Editing a helical minibinder against a Castellaniella DUF2190 family protein

The starting design was a 90-residue, three-helix minibinder set against a DUF2190 family protein from Castellaniella. All structures and binding outcomes described here were predicted by computation, and none was measured.

Target sequence: MAIDYPQIAEGAHAAILDAGGPVTLIQPGASEYIPGQGMVTQPDIEHPCTGVVFDFGLHQSGAAFTAGSLIEAGDKQLYLSPEGVPAAIGPGFRVQAFGESFTVVSVKATAPAGVPVLYECQLRR

Starting design: DEEEEEEKLRKLRKAYYDGGGPIIDVIKKQVEKLEEVEEKAEELEDADDDEKEKIKEEIDEILQMMEDGWKKARKMFKKAKKKAKKKLAQ

Here is the predicted structure of the unmutated complex.
């Protein structure tokens, strides 16, 4: 029996699109040292994506979002369709959503058999 | 016009934030069901013929519940969006 995880991901995308809308992920440009030139930083990369942003519940402050990241007052959670999301998504990305800007603090990926279905991102101003 | 559009976005965002709790619960249940499906798919690899058929039935039931859950989430999102538009009209 082969499970169609990509089809499940399409269902998640449709639900998130209905609830939310366009979200822009901003991937920081890579920096590298080049002999003779010094440090060179590439431009940031914008990724148009689809997501929805919610508050955390009041009882969640101080709880772990991931093993290395505690939820702070004012944090938001982003539910992100995998469409358009780069594999490199993680802390340090920025998010522009619904007229606000955030920094990604941590990310939880739901990716059965390596197929991304959903990302949950902890956002902070 | 830009100032008016930004204000509409701000108000719409607040209405979505207020409406999030039950919708989040549905999405979290979908994640749990995916984890269960993945576990059963691993069990399927080592099962004998009788066990495989039983596990396949269990997976199919979970996949059906997930499809229903996404439909429920979409209805809740549409309802929350309609409610938010009413608040913006007030």
């Amino acid at each position: 029996m082969a499970i169609d995880y990509p089809q499940i991901a399409e269902g998640a995308h449709a639900a998130i699109l209905d609830a939310g809308g366009p979200v822009t992920l901003i991937q920081p440009g890579a920096s590298e040292y080049i002999p003779g030139q010094g440090m060179v930083t590439q431009p940031d990369i914008e990724h148009p994506c689809t997501g929805v942003v919610f508050d955390f519940g009041l009882h969640q402050s101080g709880a772990a979002f991931t093993a290395g990241s505690l939820i702070e007052a004012g944090d938001k959670q982003l539910y992100l369709s995998p469409e358009g999301v780069p594999a490199a998504i993680g802390p340090g990305f920025r998010v522009q959503a619904f007229g606000e800007s955030f920094t990604v603090v941590s990310v939880k990926a739901t990716a059965p058999a390596g197929v991304p279905v959903l990302y949950e991102c902890q956002l902070r101003r | 016009d830009e100032e008016e559009e930004e204000e509409k976005l701000r108000k719409l965002r607040k209405a979505y934030y207020d409406g999030g709790g039950p919708i989040i619960d549905v999405i979290k249940k979908q994640v749990e069901k995916l984890e269960e499906v993945e576990e059963k798919a691993e069990e399927l690899e080592d099962a004998d013929d009788d066990e495989k058929e039983k596990i396949k039935e269990e997976i199919d039931e979970i996949l059906q519940m997930m499809e229903d859950g996404w439909k429920k989430a979409r209805k809740m999102f549409k309802k929350a969006k309609k409610k938010a538009k009413k608040k913006l009209a007030q």

On the binder's first helix, Arg13 and Tyr17 lay against the target around Phe54, Phe98 and Glu100. On the second, Ile24 and Ile27 covered target Tyr79, while Leu34 sat among target Tyr5, Ile8, Thr110, Pro112 and Val117. The third helix passed target Met1 and Ile3, then laid Trp70, Arg74, Phe77 and Lys81 along the target helix between Gly11 and Ala19. Each candidate was built from and compared with the reference, the best design up to that point.

1. The Gly20Trp variant was predicted to be a weaker binder than the reference. Binder Gly20, in the loop after the first helix, had only grazed target Phe54, whereas tryptophan rested against target Ala19 and Phe54. Binder Tyr16 also reached target Phe98. These added contacts did not explain the loss, though the loop may have needed the backbone freedom of glycine.

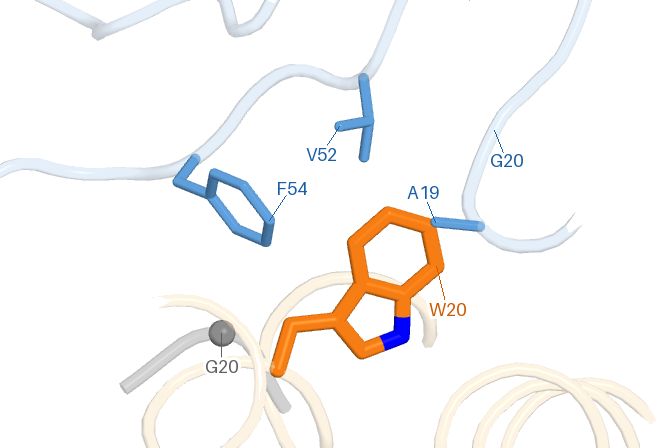
Gly20Trp, with the old residue in gray, the new one in orange, and target Ala19, Gly20, Val52 and Phe54 in blue. Only one of the repeated predictions is pictured each time, with dashes for its possible hydrogen bonds; the text counts only contacts that most of the models share.

2. Glu38Arg, compared with the reference, was predicted to reduce affinity. On the second helix, the glutamate had touched target Pro112 and hydrogen-bonded to the backbone of target Ala113. Arginine kept only the proline contact. Its side chain cannot accept a hydrogen bond as a carboxylate does, and losing all hold on Ala113 was a plausible cost.

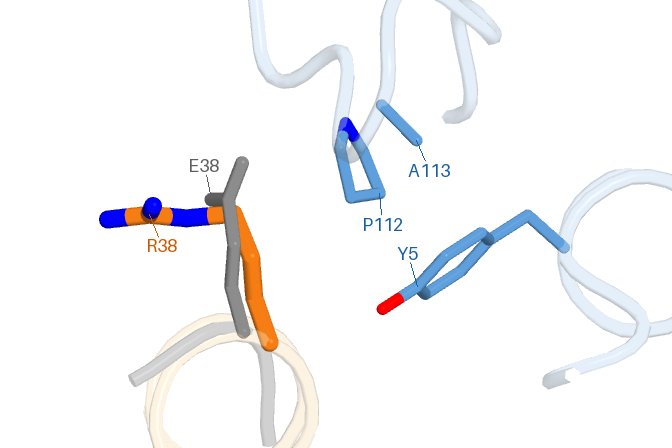
Glu38Arg beside target Tyr5, Pro112 and Ala113.

3. Predicted binding with Ile27Phe/Glu38His improved, and this candidate became the reference. Binder Ile27 had met only target Tyr79, but the larger phenylalanine also reached Ala15, Ile16 and Phe54, a nonpolar patch suited to an aromatic ring. Farther along the second helix, His38 lay against target Pro112 and Ala113 and hydrogen-bonded to target Tyr5 in place of the Ala113 backbone. Either edit, or both, could have supplied the gain.

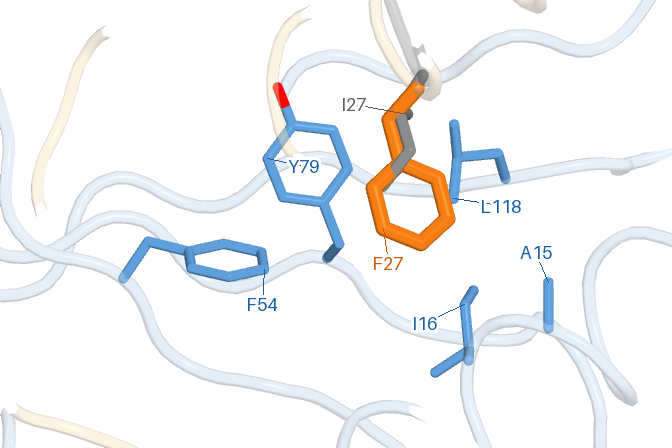
Ile27Phe among target Ala15, Ile16, Phe54, Tyr79 and Leu118.

4. Against the target, the Leu63Phe variant was predicted to perform far worse than the reference. Leu63, on the third helix, had touched target Ile8, and phenylalanine added target Ile3. However, binder His38 lost its hydrogen bond to target Tyr5 and its contact with Ala113, and binder Ile59 left target Met1. The ring probably crowded this region and displaced its neighbors.

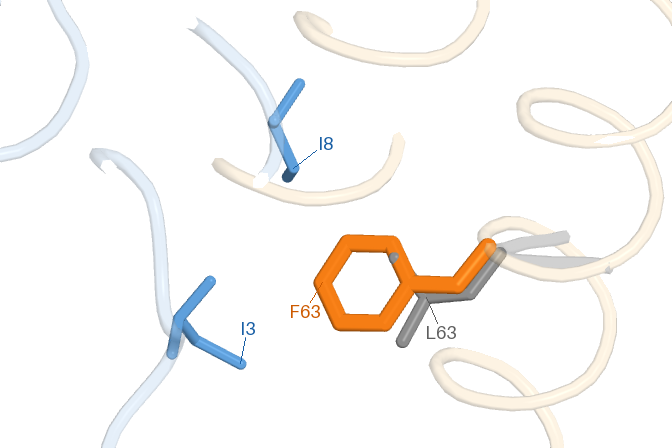
Leu63Phe beside target Ile3 and Ile8.

5. Once Lys56Tyr was introduced, the modelled interaction weakened. Both side chains lay against target Met1 from the third helix, but with tyrosine present, binder Ile59 lost its own contact with that methionine. A rigid, uncharged ring may have suited the end of the target chain less well than a flexible, positive lysine.

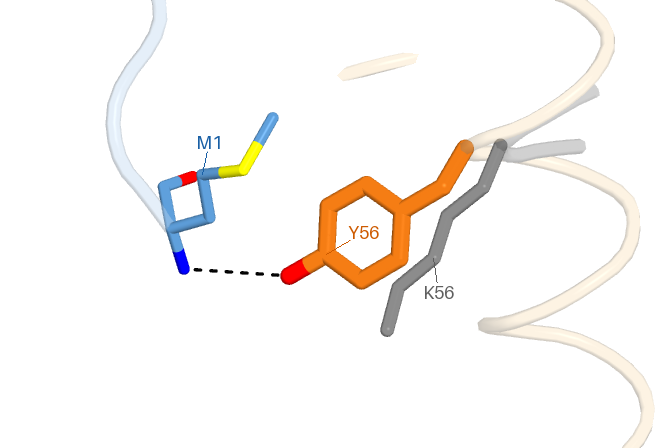
Lys56Tyr beside target Met1.

6. The prediction for Glu7Phe/Phe77Arg placed it about level with the reference, which was retained. Position 7, on the first helix, made no lasting target contact with either residue. On the third helix, Phe77 had covered target Ala15, Asp18 and Ala19; arginine kept only Ala19 but hydrogen-bonded to its backbone. Binder Phe27 also gained target Ala19, and binder Val31 gained target Leu118. Gains may have offset losses, but the two edits could not be judged separately.

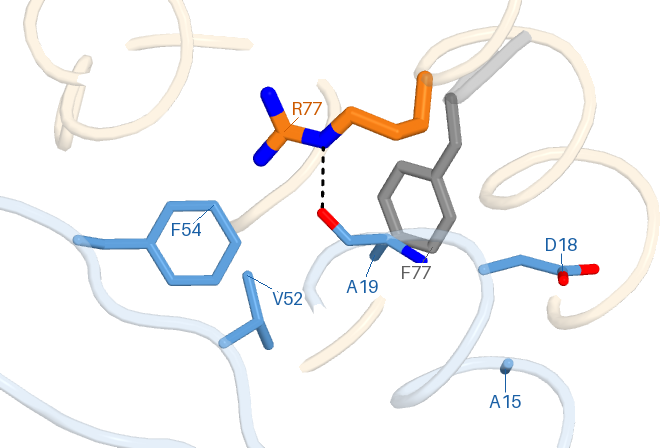
Phe77Arg with target Ala15, Asp18, Ala19, Val52 and Phe54.

7. The Phe27Gln/Leu44Val variant was predicted to be a far weaker binder than the reference. On the second helix, Phe27 had joined target Ala15, Ile16, Phe54 and Tyr79, and Leu44 had touched target Met1. The variant could not be placed reliably on the target, so its contacts were unknown. A polar amide would be expected to suit the nonpolar patch poorly, but valine also favors helices less than leucine, and neither edit could be blamed alone.

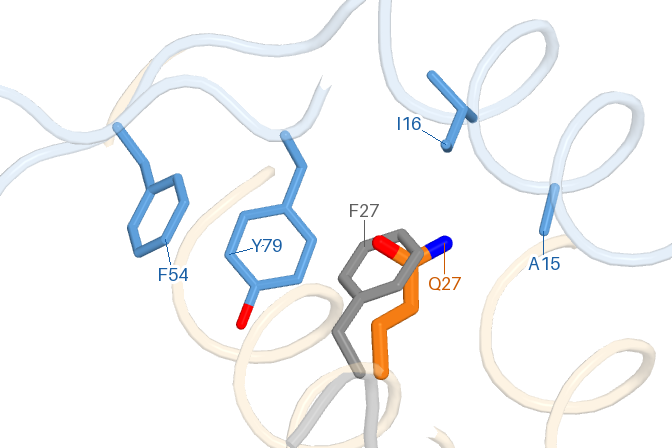
Phe27Gln with target Ala15, Ile16, Phe54 and Tyr79.

8. Glu7Asp, compared with the reference, was predicted to enhance affinity, and it was carried forward. Neither acid made steady contact with the target from the first helix. Elsewhere, binder Lys81 gained hydrogen bonds to the backbone of target Leu17 and Gly20, binder Phe27 reached target Ala19, and binder Trp70 left target Gly11. The contacts did not explain how shortening a distant side chain produced these shifts.

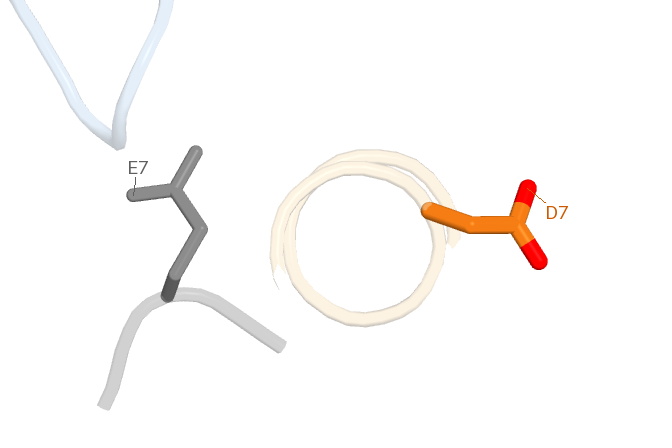
Glu7Asp, with the old binder laid onto the new pose and no target residue near enough to draw.

9. Predicted binding with Phe77His worsened. Histidine kept target Asp18 and Ala19 but lost Ala15, and nearby binder Lys81 gave up its hydrogen bonds to the backbone of target Leu17 and Gly20. The smaller, more polar ring probably covered these alanines less well. Arginine had also lost Ala15 without a net penalty, but it had added a hydrogen bond and come with a second edit.

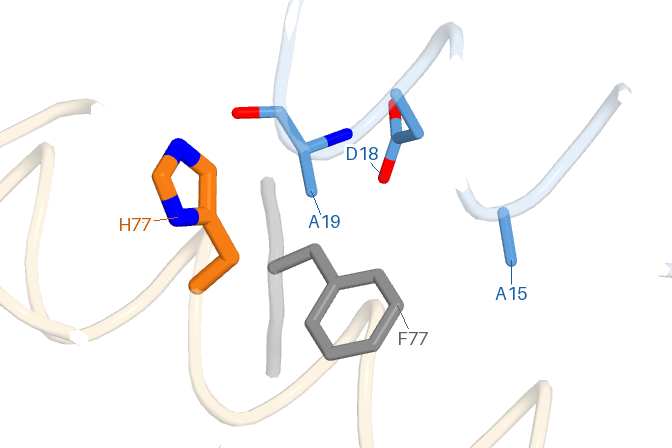
Phe77His beside target Ala15, Asp18 and Ala19.

10. Against the target, the Leu44Met variant was predicted to perform on par with the reference and was not adopted. Methionine met target Met1 from the second helix as leucine had, consistent with an exchange between nonpolar side chains of similar size. Binder Lys81 lost some contact with target Leu17 and Gly20 at no evident cost.

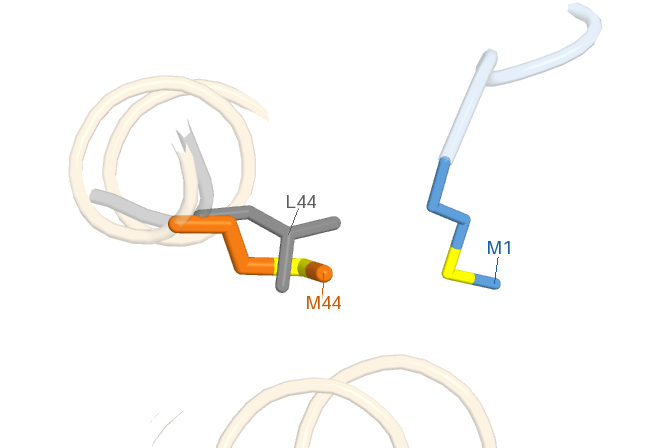
Leu44Met beside target Met1.

11. Once Arg13Trp was introduced, the modelled interaction persisted at about the same strength, and arginine was kept. On the first helix, Arg13 had formed a salt bridge with target Glu100 and a hydrogen bond to the backbone of target Phe98, while lying near the like charge of target Arg125. Tryptophan instead rested on target Gly20, Val52 and Phe98. Nonpolar contact and relief from repulsion may have balanced the lost polar bonds.

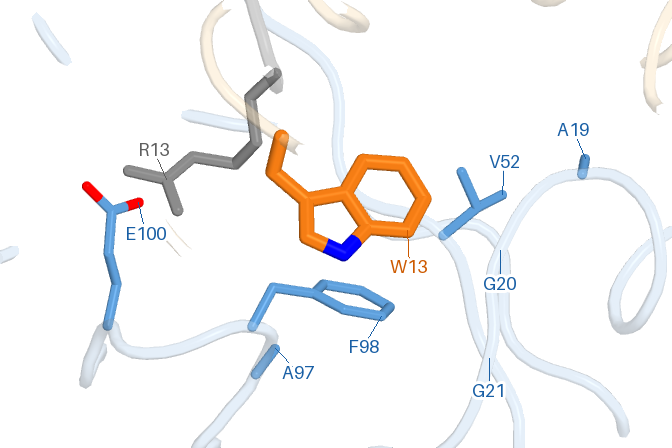
Arg13Trp among target Gly20, Val52, Phe98, Glu100 and their neighbors.

12. The prediction for Glu6Leu placed it level with the reference, so the edit was set aside. Glu6, early in the first helix, had no stable partner on the target, and leucine only brushed target Gly99. Binder Arg13 gained a salt bridge with target Asp55, while binder Leu44 left target Met1. Position 6 seemed too peripheral for leucine to bury much surface.

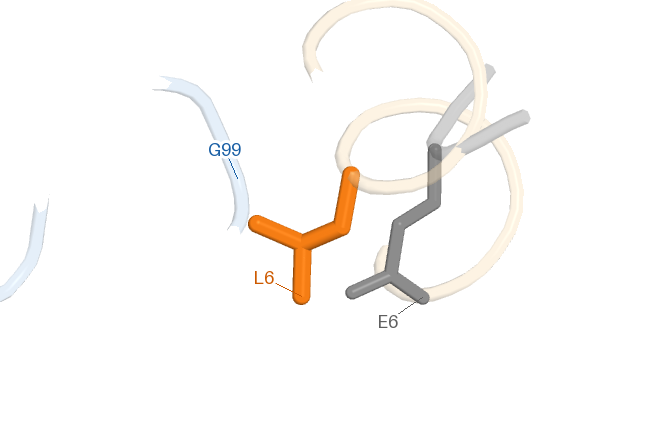
Glu6Leu near target Gly99, with the old binder laid onto the new pose.

13. The Asp60Leu variant was essentially no different from the reference in predicted binding and was not kept. On the third helix, the aspartate had scarcely reached target Met1, whereas leucine settled against it. The pairing was chemically reasonable, but further contact with a terminal, possibly mobile residue apparently added little.

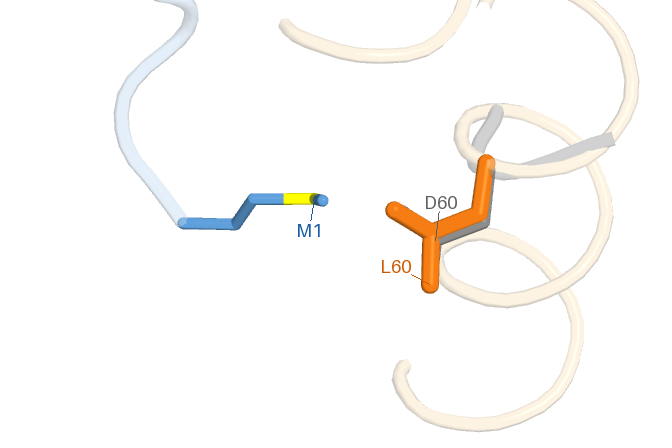
Asp60Leu beside target Met1.

14. Tyr17Phe, compared with the reference, was predicted to preserve affinity, and tyrosine stayed. On the first helix, Tyr17 had lain against target Val52 and Phe54, while phenylalanine held only Phe54. Binder Arg13 also lost packing against target Phe98 and Glu100. The result suggested that the hydroxyl group contributed little in this design.

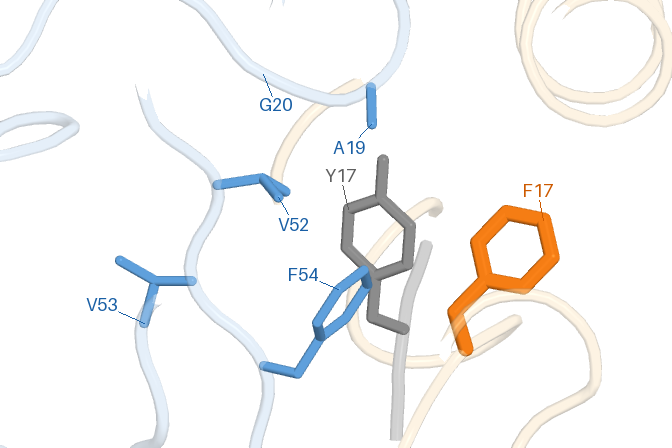
Tyr17Phe with target Ala19, Gly20, Val52, Val53 and Phe54.

15. Predicted binding with Phe27Leu worsened. The phenylalanine had spanned target Ala15, Ile16, Ala19, Phe54 and Tyr79, but leucine, like the original isoleucine, reached only Tyr79. New contacts elsewhere, including binder Ile24 with target Gln77, did not compensate. This single edit supported the inference that the ring mattered in itself, probably by bridging the target's helix and strands.

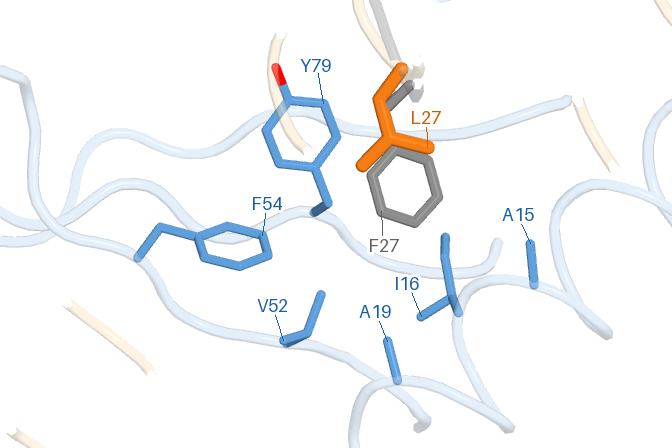
Phe27Leu among target Ala15, Ile16, Ala19, Val52, Phe54 and Tyr79.

16. Against the target, the Lys56Arg variant was predicted to perform on par with the reference, and lysine remained. Arginine lay against target Met1 in the same way, with no contacts altered elsewhere. Taken with the tyrosine result, this suggested that a long, flexible, positive side chain suited the position.

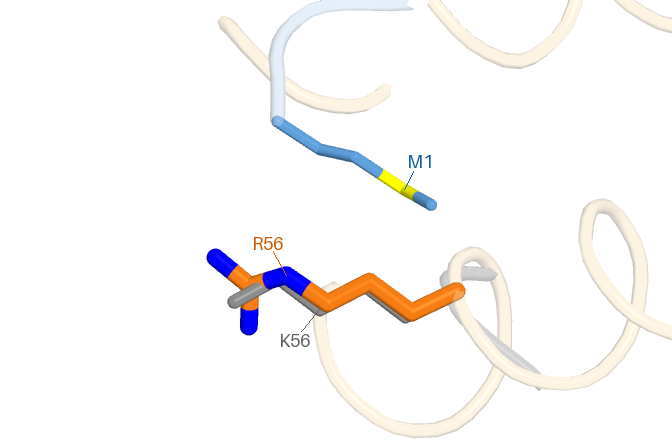
Lys56Arg beside target Met1.

17. Once Ala41Glu was introduced, the modelled interaction strengthened, and this candidate became the reference. Ala41, on the second helix, had been almost out of reach of target Ile3 and Tyr5. Glutamate lay against both and hydrogen-bonded to Tyr5, so its length and its carboxylate probably both helped. Binder Ile59 also gained target Ile3, binder Ile24 gained target Gln77, and the backbones of binder Tyr17 and target Asp55 formed a hydrogen bond.

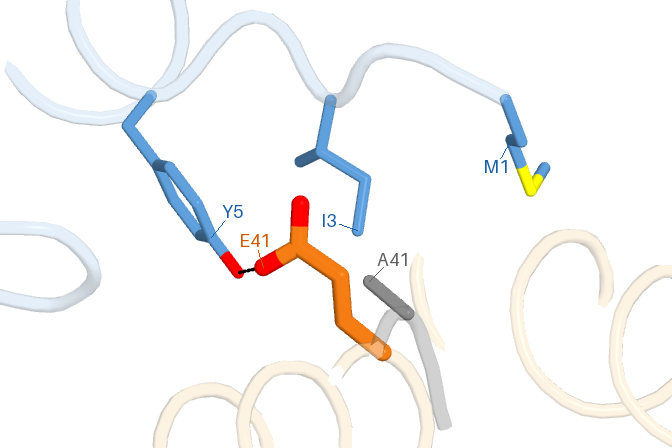
Ala41Glu beside target Met1, Ile3 and Tyr5.

18. Arg74Ile, compared with the reference, was predicted to reduce affinity. From the third helix, arginine had stretched across target Ala14 and Ala15 and formed a salt bridge with target Asp18. Isoleucine still touched Ala15 and Asp18 but could not pair with the charge, a likely cause of the decline. Binder Tyr17 and Gly19 also lost their backbone hydrogen bonds to target Asp55, which now lay near the like charge of the binder's own Asp18.

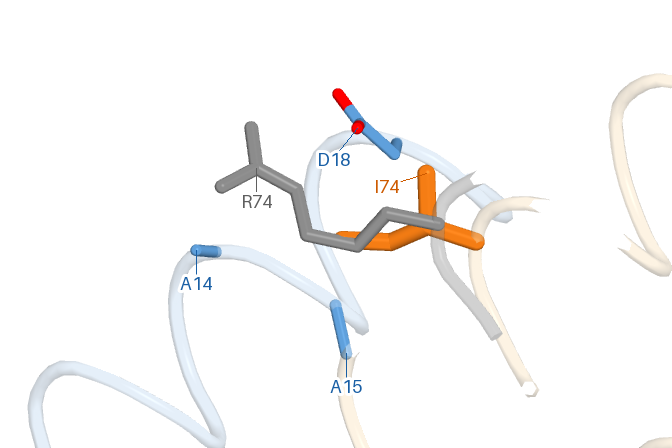
Arg74Ile beside target Ala14, Ala15 and Asp18.

19. Predicted binding with Phe77His/Lys81Met worsened greatly. Histidine again lost target Ala15, although it hydrogen-bonded to the backbone of target Asp18. Binder Lys81 had touched target Ala19 and bonded to the backbone of target Asp18 and Gly20, whereas methionine, with no side-chain donor, found no steady contact. Binder Tyr17 also lost its hold on target Ala19, Val52 and Asp55. The drop exceeded that for Phe77His alone, suggesting a role for the lysine, although the references differed.

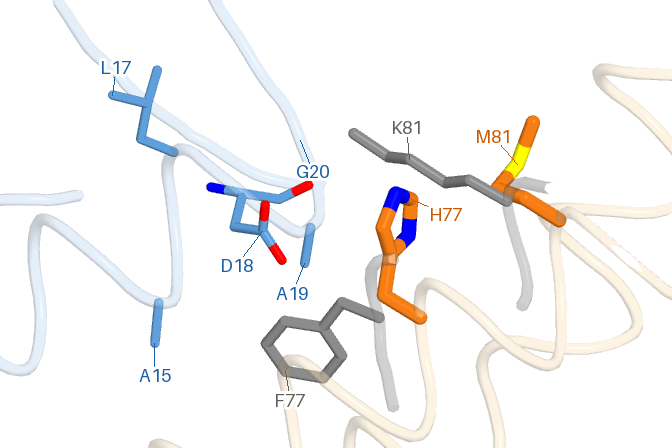
Phe77His/Lys81Met with target Ala15, Leu17, Asp18, Ala19 and Gly20.

The best design was candidate 17, which carried Glu7Asp/Ile27Phe/Glu38His/Ala41Glu. It was predicted to bind far better than the starting design, and its interface was modelled with confidence.

Final design: DEEEEEDKLRKLRKAYYDGGGPIIDVFKKQVEKLEEVHEKEEELEDADDDEKEKIKEEIDEILQMMEDGWKKARKMFKKAKKKAKKKLAQ

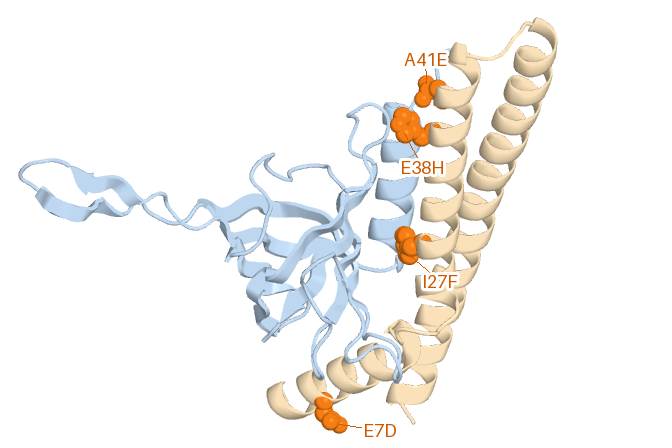
The final complex, with the target in pale blue, the binder in pale orange, and side chains that differ from the start as orange spheres.

The predictions favored a nonpolar center on the binder's second helix, with an aromatic ring at position 27 reaching from target Ala15, Ile16 and Ala19 to Val52, Phe54 and Tyr79. Binder Ile24 and Leu34 extended this surface, although neither was edited. Beside it, they favored glutamate at position 41 to reach target Ile3 and bond to Tyr5. Binder His38 fitted against target Pro112 and Ala113, but its own benefit was never isolated.

Along the target helix, the preferred binder residues were arginine at 74 to pair with target Asp18, phenylalanine at 77 to cover the alanines, and probably a donor such as lysine at 81 for the backbone at the helix end. Aspartate was favored at position 7 for no clear structural reason, while positions 6, 13, 17, 44 and 60 each tolerated a substitution without gain. The predictions disfavored bulky rings at binder positions 20, 56 and especially 63, arginine at 38, a smaller side chain at 27, histidine at 77, and loss of the positive charge at 74. Added contact alone was no guarantee of better predicted binding, particularly when it came at the expense of neighboring interactions.